User: The target is arsenate reductase from Alphaproteobacteria.

Target sequence: MDNIKIYHNPKCSKSREALKLLNNKGLTIDIVLYMVNRLTYNDLKLILNKLNITPNELIRKNEKKYKELISIKNNPTDDDLINFMIDHPNLIQRPIVEIDGKIVVARPPEKILDLIKSNMSP

Starting nanobody, numbered sequentially along the chain: QVQLVESGGGPVEAGGSLRLSCAASGRTSSTFAMAWFRQAPGKEREFLSVLLWDLNFTSIADSVKGRFTMSRDPAKITVYLQMNGLKPEDTAVYYCAAGKLSPRIRYSTESFYGDWGQGTQVTVSS

Co-folded model of the target and the binder:
């Protein structure tokens, strides 16, 4: 297991739990602090493609900021949703964990265990 | 520029213990990560441990887990490496490294760290 990446929000308990789980397994982790420096449009397109989901499936709809944005621009396009997540990174579902090209939104964090098992099998 | 000074190395008998220190000085306000690496004779430099200050995150390489622990001084930019149960295989030059905050933290990779100490020799005799 050589390419382990977490898109990490230190203020999110599920994100901290995921990082701790990876670390306790003795895994060396590439940590992406997407709240410190915003993801690009191309970064998000790549994440969405690897997850095989739409922007509508990745964006957090229960957030007050999301409800404000759609009240201003109702019926947003996929590109609009991606730009919402660039401008407001707290709208991105987290944590996102990638191991050797396989990627998951780790909610619950225990989904990481399945990802680890599938990469440890020859 | 951050200056790093390692200390606490030296000769030790197998089974013994040493505590290495690394004191940072200069423009330390930008220091986000401090790490220990080592280089045994004829080998490449090996990641041992890291502390990420603002994340309250510490990681120890599997090869030394259970024997080595990393800690920090709460009052200053100083980190320690406590090495217990030392073996002849632990004979190496031990380096302290410091890295700045980055959106991408590859803490086990040498290139992540912009500042390095001169190293301190640890020699474990049988």
């Amino acid at each position: 297991m050589d390419n382990i990446k977490i898109y990490h929000n230190p203020k999110c308990s599920k994100s901290r739990e995921a990082l701790k789980l990876l670390n306790n397994k003795g895994l060396t982790i590439d940590i992406v602090l997407y709240m410190v420096n915003r993801l690009t449009y191309n970064d998000l397109k790549l994440i969405l493609n690897k997850l095989n989901i739409t922007p509508n499936e990745l964006i957090r709809k229960n957030e007050k900021k999301y409800k404000e944005l759609i009240s201003i621009k109702n019926n947003p396009t996929d590109d609009d949703l991606i730009n919402f997540m660039i401008d407001h990174p707290n709208l991105i579902q987290r944590p996102i964990v990638e191991i050797d090209g396989k990627i998951v939104v780790a909610r619950p964090p225990e989904k990481i265990l399945d990802l680890i098992k599938s990469n440890m099998s020859p | 520029q951050v200056q790093l000074v390692e200390s606490g190395g030296g000769p030790v008998e197998a089974g013994g213990s040493l505590r290495l220190s690394c004191a940072a000085s200069g423009r330390t306000s930008s220091t986000f990560a401090m790490a220990w690496f080592r280089q045994a004779p004829g080998k490449e430099r090996e990641f041992l441990s890291v502390l990420l200050w603002d994340l309250n995150f510490t990681s120890i390489a599997d090869s030394v887990k259970g024997r080595f622990t990393m800690s920090r001084d709460p009052a200053k930019i100083t980190v320690y490496l406590q090495m217990n149960g030392l073996k002849p295989e632990d004979t190496a030059v031990y380096y302290c490294a410091a890295g700045k905050l980055s959106p991408r933290i590859r803490y086990s990779t040498e290139s992540f760290y912009g500042d390095w100490g001169q190293g301190t020799q640890v020699t474990v005799s049988s």

Advisor: All structures and mutation effects discussed here are computed predictions, not measurements.

User: What does Thr58Asp do in the binder's CDR2?

Advisor: Thr58 hydrogen bonds through its backbone to the target's Asn23. With aspartate, predicted binding is essentially unchanged, so the starting design remains the template, the best design so far on which each mutant is built. Asp58 makes the same bond, probably because a backbone contact depends little on the side chain.

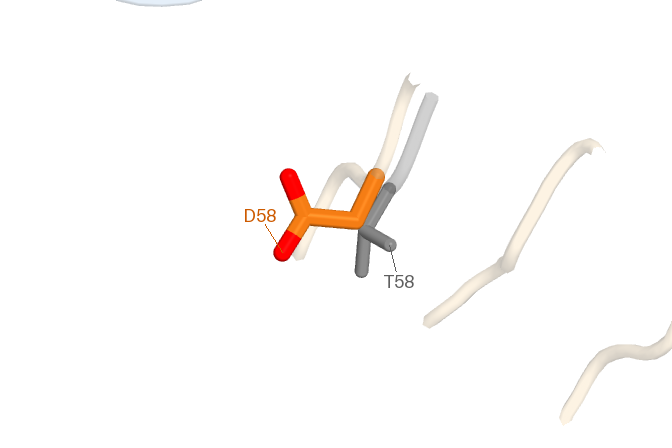
Thr58Asp, with the old side chain gray and the new one orange; target residues, blue in close-ups, are too distant to appear here. Each close-up shows one of several predicted models, with close polar atoms joined by dashes; the discussion ignores those that don't recur across predictions.

User: What about Ile105Met, in CDR3?

Advisor: Ile105 lies against the target's Ile31 and Leu33 and shares a backbone-to-backbone hydrogen bond with Ile31. The mutant is a poorer predicted binder and is set aside. Met105 retains all these contacts, so they do not explain the drop. Compact, branched isoleucine may fit this hydrophobic patch better than a longer, more flexible chain.

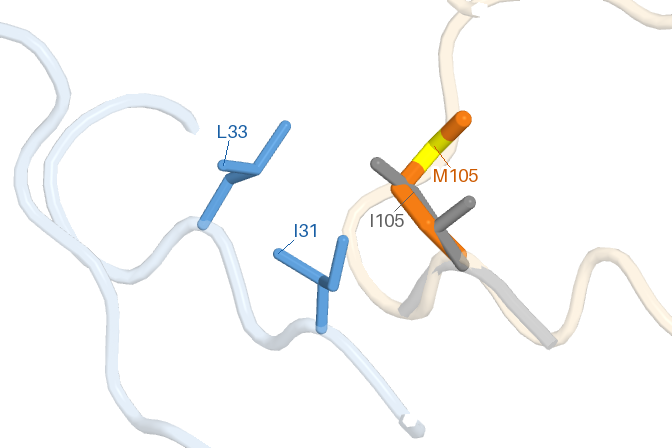
Ile105Met beside the target's Ile31 and Leu33.

User: How does Tyr107His fare?

Advisor: Tyr107, in CDR3, rests on the target's Thr28, Ile29 and Ile31 and hydrogen bonds to the backbone of Ile29. Predicted binding is greatly reduced, and the template keeps tyrosine. The mutant cannot be placed reliably on the target, so its contacts are unknown. Histidine is aromatic too, but it may lack the reach to supply both the packing and the hydrogen bond.

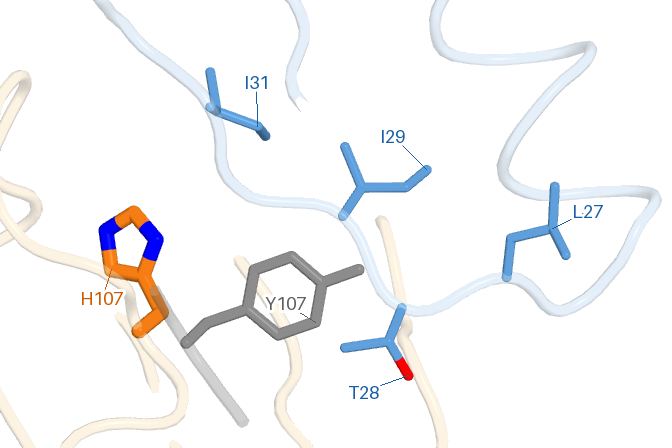
Tyr107His with the target's Leu27, Thr28, Ile29 and Ile31.

User: And Ile105Phe?

Advisor: This replaces the isoleucine that sits on the target's Ile31 and Leu33. The mutant scores far below the template and is dropped. Phe105 preserves that packing and the backbone bond to Ile31, but the binder's Tyr107 loses its contact with target Thr28 and its hydrogen bond to target Ile29. The bulky ring seems to be accommodated at the expense of a nearby part of the loop.

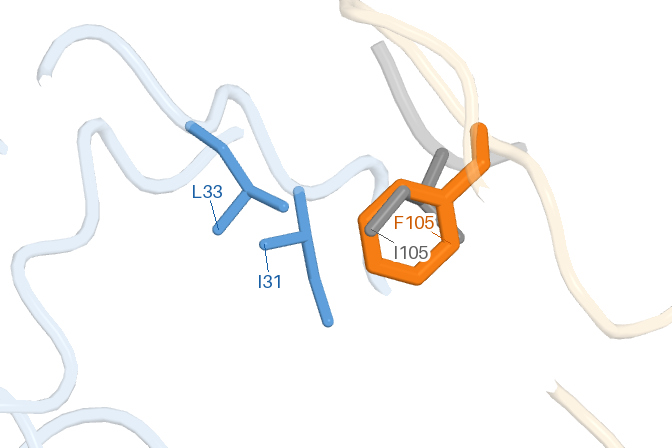
Ile105Phe next to target residues Ile31 and Leu33.

User: What happens with Pro103Gly?

Advisor: Pro103, in CDR3, touches the target's Asn37 and forms a backbone-to-backbone hydrogen bond with its Leu33. Predicted binding is improved, and this mutant becomes the template. Gly103 keeps the bond to Leu33 while giving up the Asn37 contact. Removing the rigid proline ring may let the backbone settle more comfortably against the target, outweighing the lost packing.

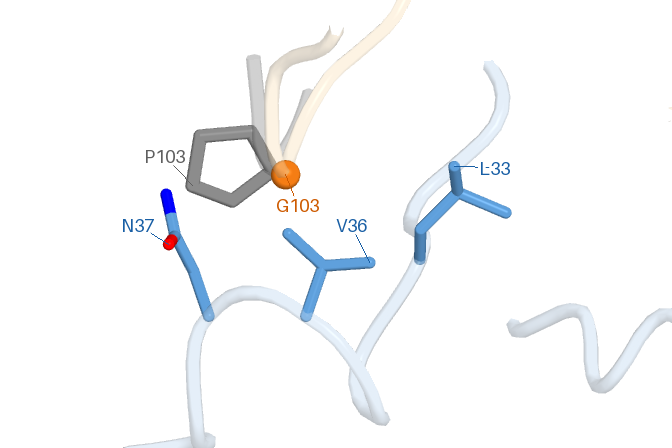
Pro103Gly with the target's Leu33, Val36 and Asn37.

User: From that template, what does Gly103Ile do?

Advisor: Gly103 contributes only its backbone bond to the target's Leu33. The predicted effect is negative, so glycine stays. Ile103 holds that bond and adds packing against the target's Tyr34 and Asn37, showing that extra contacts need not help. A branched side chain may restrict the backbone where it benefits from freedom.

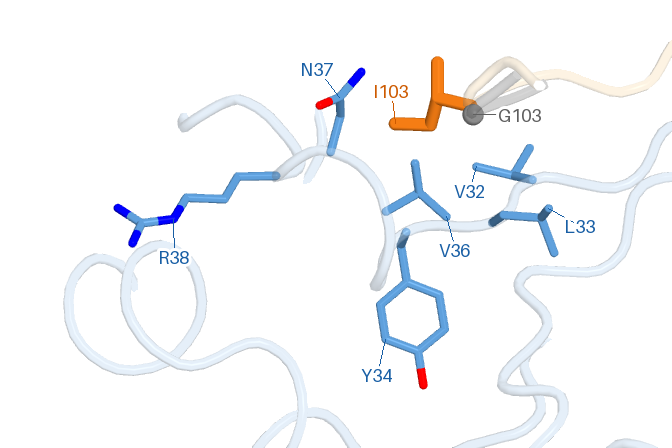
Gly103Ile among the target's Val32, Leu33, Tyr34, Val36, Asn37 and Arg38.

User: What about Glu110Pro, further along CDR3?

Advisor: Glu110 has no consistent contact with the target. The mutant scores about level with the template and is not adopted. Pro110 makes no lasting contact either, which probably explains why losing a charge and stiffening the backbone matter so little here.

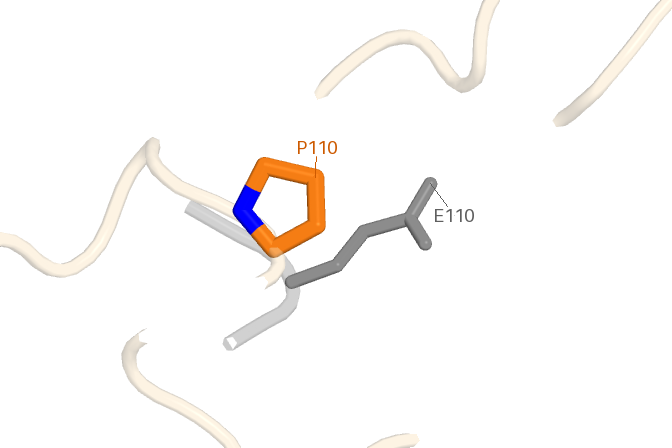
Glu110Pro, with no target residue near enough to be drawn.

User: How does Leu55Ile compare?

Advisor: Leu55, in CDR2, leans on the target's Pro10. Predicted binding is about the same, and leucine is retained. Ile55 still meets Pro10, and the binder's Phe57 gains a contact with target Ile31 without evident benefit. Either of these similarly sized hydrophobic residues appears adequate against the proline ring.

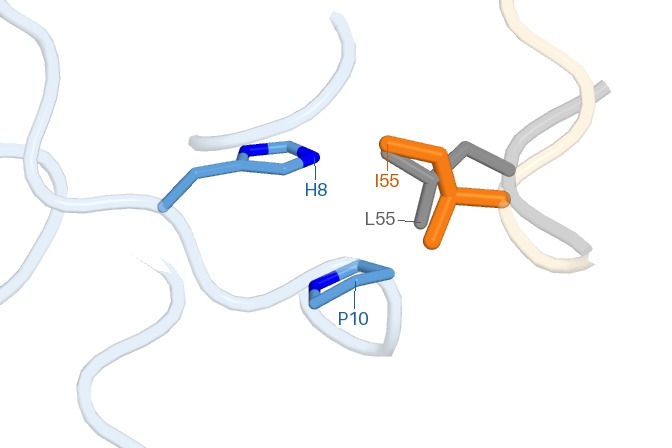
Leu55Ile near the target's His8 and Pro10.

User: What is the effect of Gly103Tyr?

Advisor: Gly103 meets the target through its backbone bond to Leu33. With tyrosine, predicted binding is reduced, and the template stands. Tyr103 maintains the bond and lies against the target's Val32, Val36 and Asn37. Proline, isoleucine and tyrosine all add packing here, yet all score below glycine, which suggests that small size or flexibility matters more.

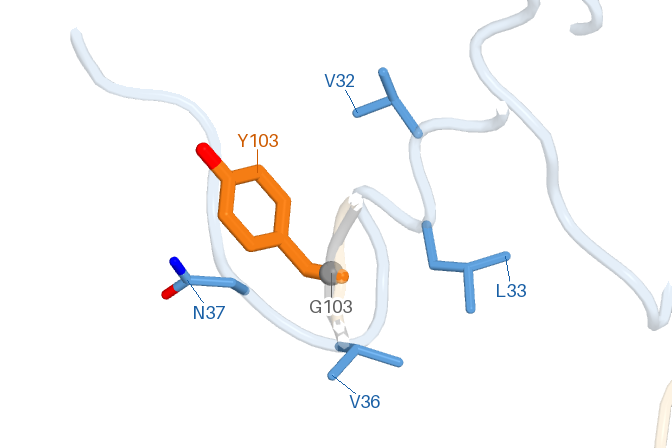
Gly103Tyr with target residues Val32, Leu33, Val36 and Asn37.

User: And Phe32Ser, in the binder's CDR1?

Advisor: Phe32 does not engage the target in any sustained way. The predicted effect is roughly neutral, and the mutation is not carried forward. Ser32 also lacks a stable contact, so the modelled interface apparently has little need for the aromatic ring.

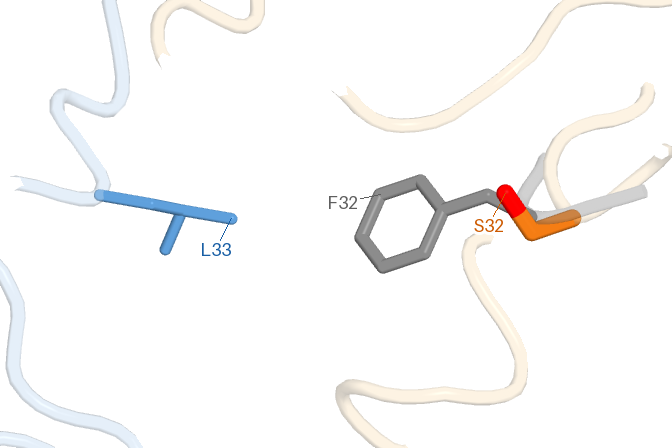
Phe32Ser with the target's Leu33.

User: What does Ser59Ala do?

Advisor: Ser59, in CDR2, hydrogen bonds to Asn23 on a target helix. Predicted binding is practically unchanged, and the template keeps serine. Ala59 has no hydroxyl and only brushes Asn23. The serine's bond therefore seems to add little, perhaps because water can satisfy the same groups about as well.

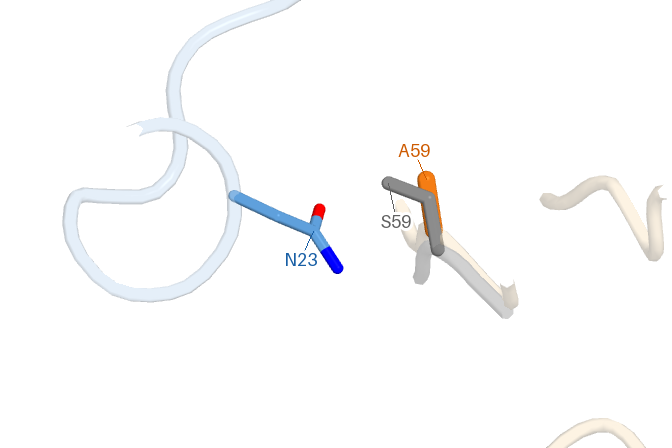
Ser59Ala beside the target's Asn23.

User: How does Ile105Met fare now that the template carries Gly103?

Advisor: Ile105 still contacts the target's Ile31 and Leu33, with its backbone bonded to Ile31. The mutant again scores below the template, so isoleucine remains. This time Met105 keeps the backbone bond and the Leu33 contact but loses the packing against Ile31. That supports the idea that hydrophobicity alone is insufficient and the patch favors isoleucine's shape.

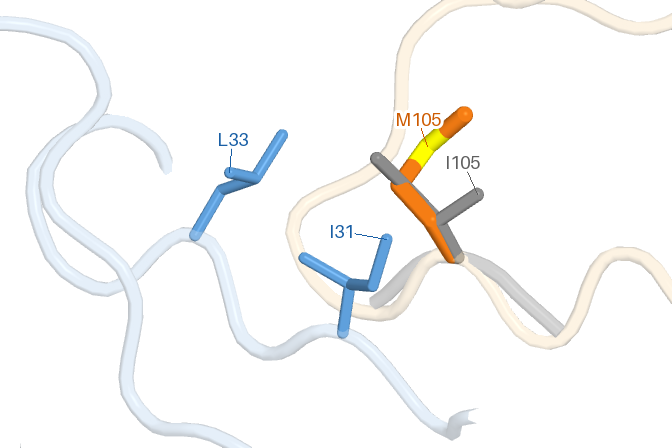
Ile105Met with target residues Ile31 and Leu33.

User: What about Ser59Pro?

Advisor: This removes the serine that hydrogen bonds to the target's Asn23. The result is a poorer predicted binder, which is discarded. Pro59 only grazes Asn23, and the binder's Thr58 loses its backbone bond to that residue, although its Phe57 picks up a contact with target Ile31. Since alanine is tolerated, the likely cause is proline disturbing the neighboring backbone, rather than the missing hydroxyl.

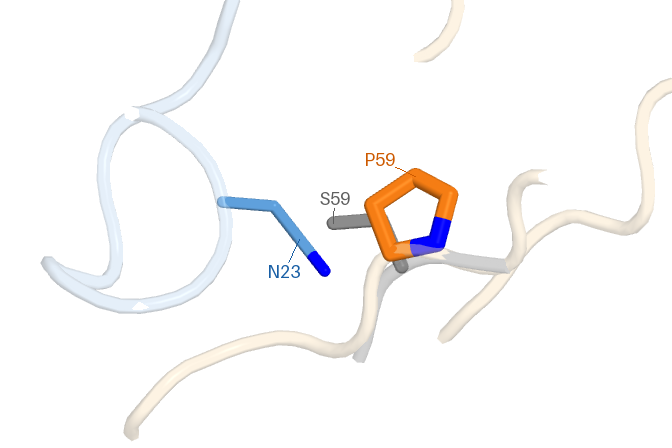
Ser59Pro next to the target's Asn23.

User: What happens with Ile105Arg?

Advisor: Ile105 covers the nonpolar side chains of the target's Ile31 and Leu33. The predicted effect is strongly negative, and the template is left as it is. No dependable binding arrangement emerges for the mutant. A long, charged side chain is presumably a poor match for this patch, since burying a charge without a partner is costly.

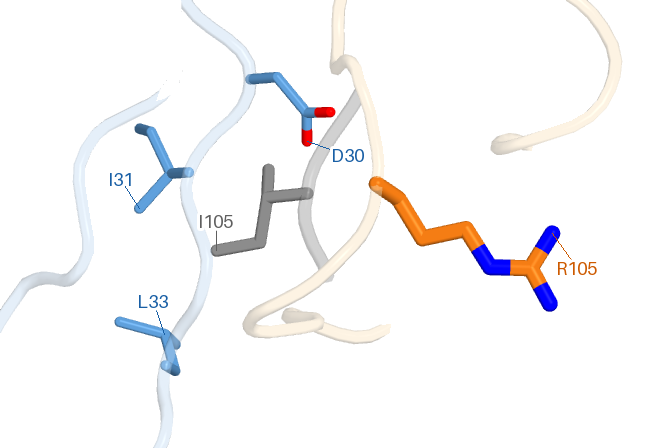
Ile105Arg laid onto the template's pose, with the target's Asp30, Ile31 and Leu33.

User: And Leu52Tyr, in CDR2?

Advisor: Leu52 makes only glancing contact with the target's Ile31. The mutant is a much poorer predicted binder, so leucine stays. Its placement on the target is too uncertain to assign contacts, and leucine's light touch does not explain so large a loss. One possibility is that Leu52 helps support the binding loops in a space too tight for tyrosine.

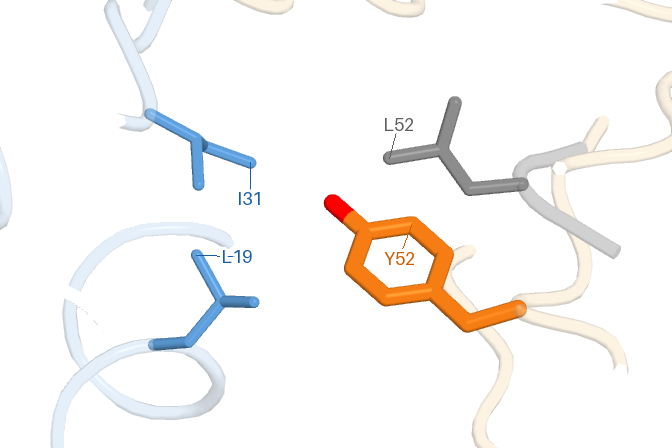
Leu52Tyr with the target's Leu19 and Ile31.

User: What does Leu52Asn do at the same position?

Advisor: The leucine that skims the target's Ile31 now gives way to a smaller, polar residue. Predicted binding is sharply reduced, and this mutation is also left behind. Again the complex has no trustworthy arrangement. Excess bulk cannot account for both mutants, so the position probably needs leucine's combination of size and nonpolar character.

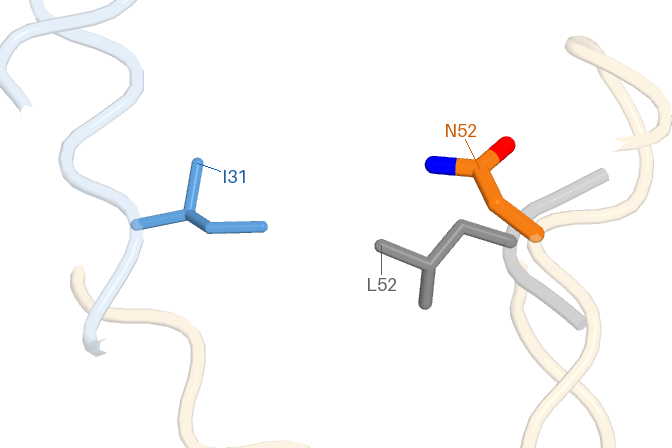
Leu52Asn laid onto the template's pose, beside the target's Ile31.

User: How does Arg104Leu turn out?

Advisor: Arg104, in CDR3, forms a salt bridge with the target's Asp30 and packs against Asp30 and Val32, while lying near the target's positively charged Lys5. The mutant is a better predicted binder and becomes the template, with Gly103 retained. Leu104 only lightly touches the target's Asp30, Ile31 and Val32, so new packing is an unlikely explanation. The gain may come from relieving repulsion with Lys5, while the binder's Arg106 still pairs with Asp30.

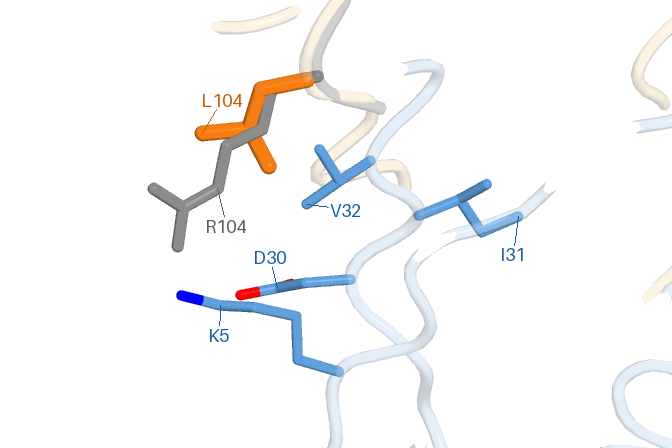
Arg104Leu among the target's Lys5, Asp30, Ile31 and Val32.

User: What about Tyr107Leu?

Advisor: Tyr107 spans the target's Thr28, Ile29 and Ile31 and hydrogen bonds to the Ile29 backbone. The mutant scores far below the template and is not kept. Its position on the target is unresolved. Leucine is hydrophobic but has neither ring nor hydroxyl. Together with the histidine result, this suggests that the site favors tyrosine's full shape and bonding ability, though neither mutant separates the two.

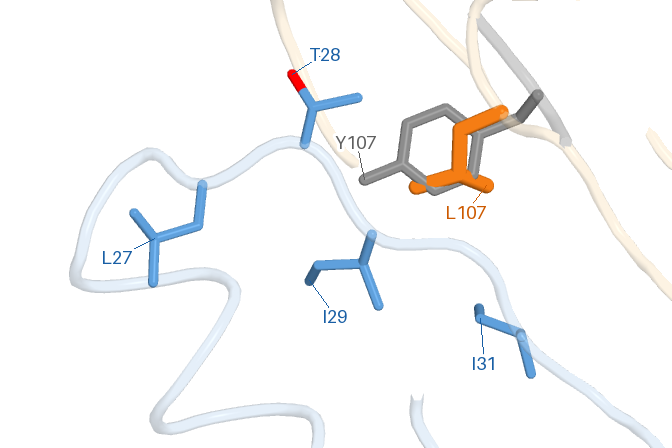
Tyr107Leu with target residues Leu27, Thr28, Ile29 and Ile31.

User: Which design is best overall?

Advisor: The template carrying Pro103Gly and Arg104Leu is best. It is a better predicted binder than the starting nanobody, and its interface is modelled with confidence.

Its sequence is: QVQLVESGGGPVEAGGSLRLSCAASGRTSSTFAMAWFRQAPGKEREFLSVLLWDLNFTSIADSVKGRFTMSRDPAKITVYLQMNGLKPEDTAVYYCAAGKLSGLIRYSTESFYGDWGQGTQVTVSS

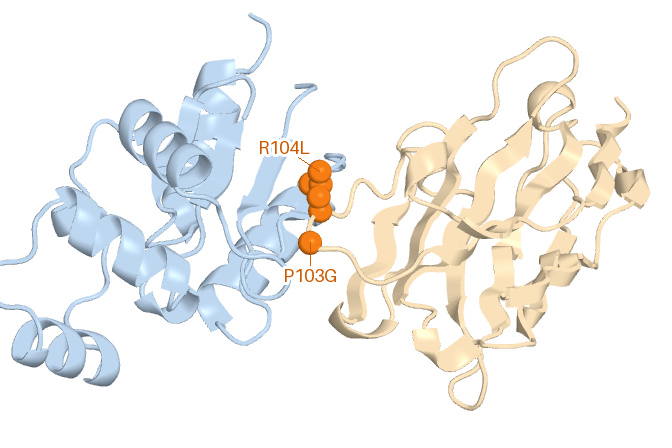
The whole final complex, with the target pale blue, the binder pale orange, and the Pro103Gly and Arg104Leu sites as orange spheres.

User: What does this target want from a binder?

Advisor: The predictions favor a CDR3 that runs along the target's strand around Ile31, with backbone hydrogen bonds from binder position 103 to target Leu33 and from position 105 to target Ile31. They prefer isoleucine at 105 for the hydrophobic patch and tyrosine at 107 for packing and bonding around target Ile29. Glycine does best of the residues tried at 103, and leucine beats arginine at 104, near the target's Lys5. The binder's Arg106 supplies a salt bridge to target Asp30, though no mutant tests it.

In CDR2, the predictions favor keeping Leu52 despite its slight contact. Position 55 accepts leucine or isoleucine against target Pro10, and Phe57, also untested, rests on the target's Leu19 and Asn23. Position 58 takes threonine or aspartate, and 59 takes serine or alanine.

The changes to avoid, as predicted, are longer, bulkier or charged residues at 105, histidine or leucine at 107, tyrosine or asparagine at 52, proline at 59, and large side chains at 103, even when they add contacts.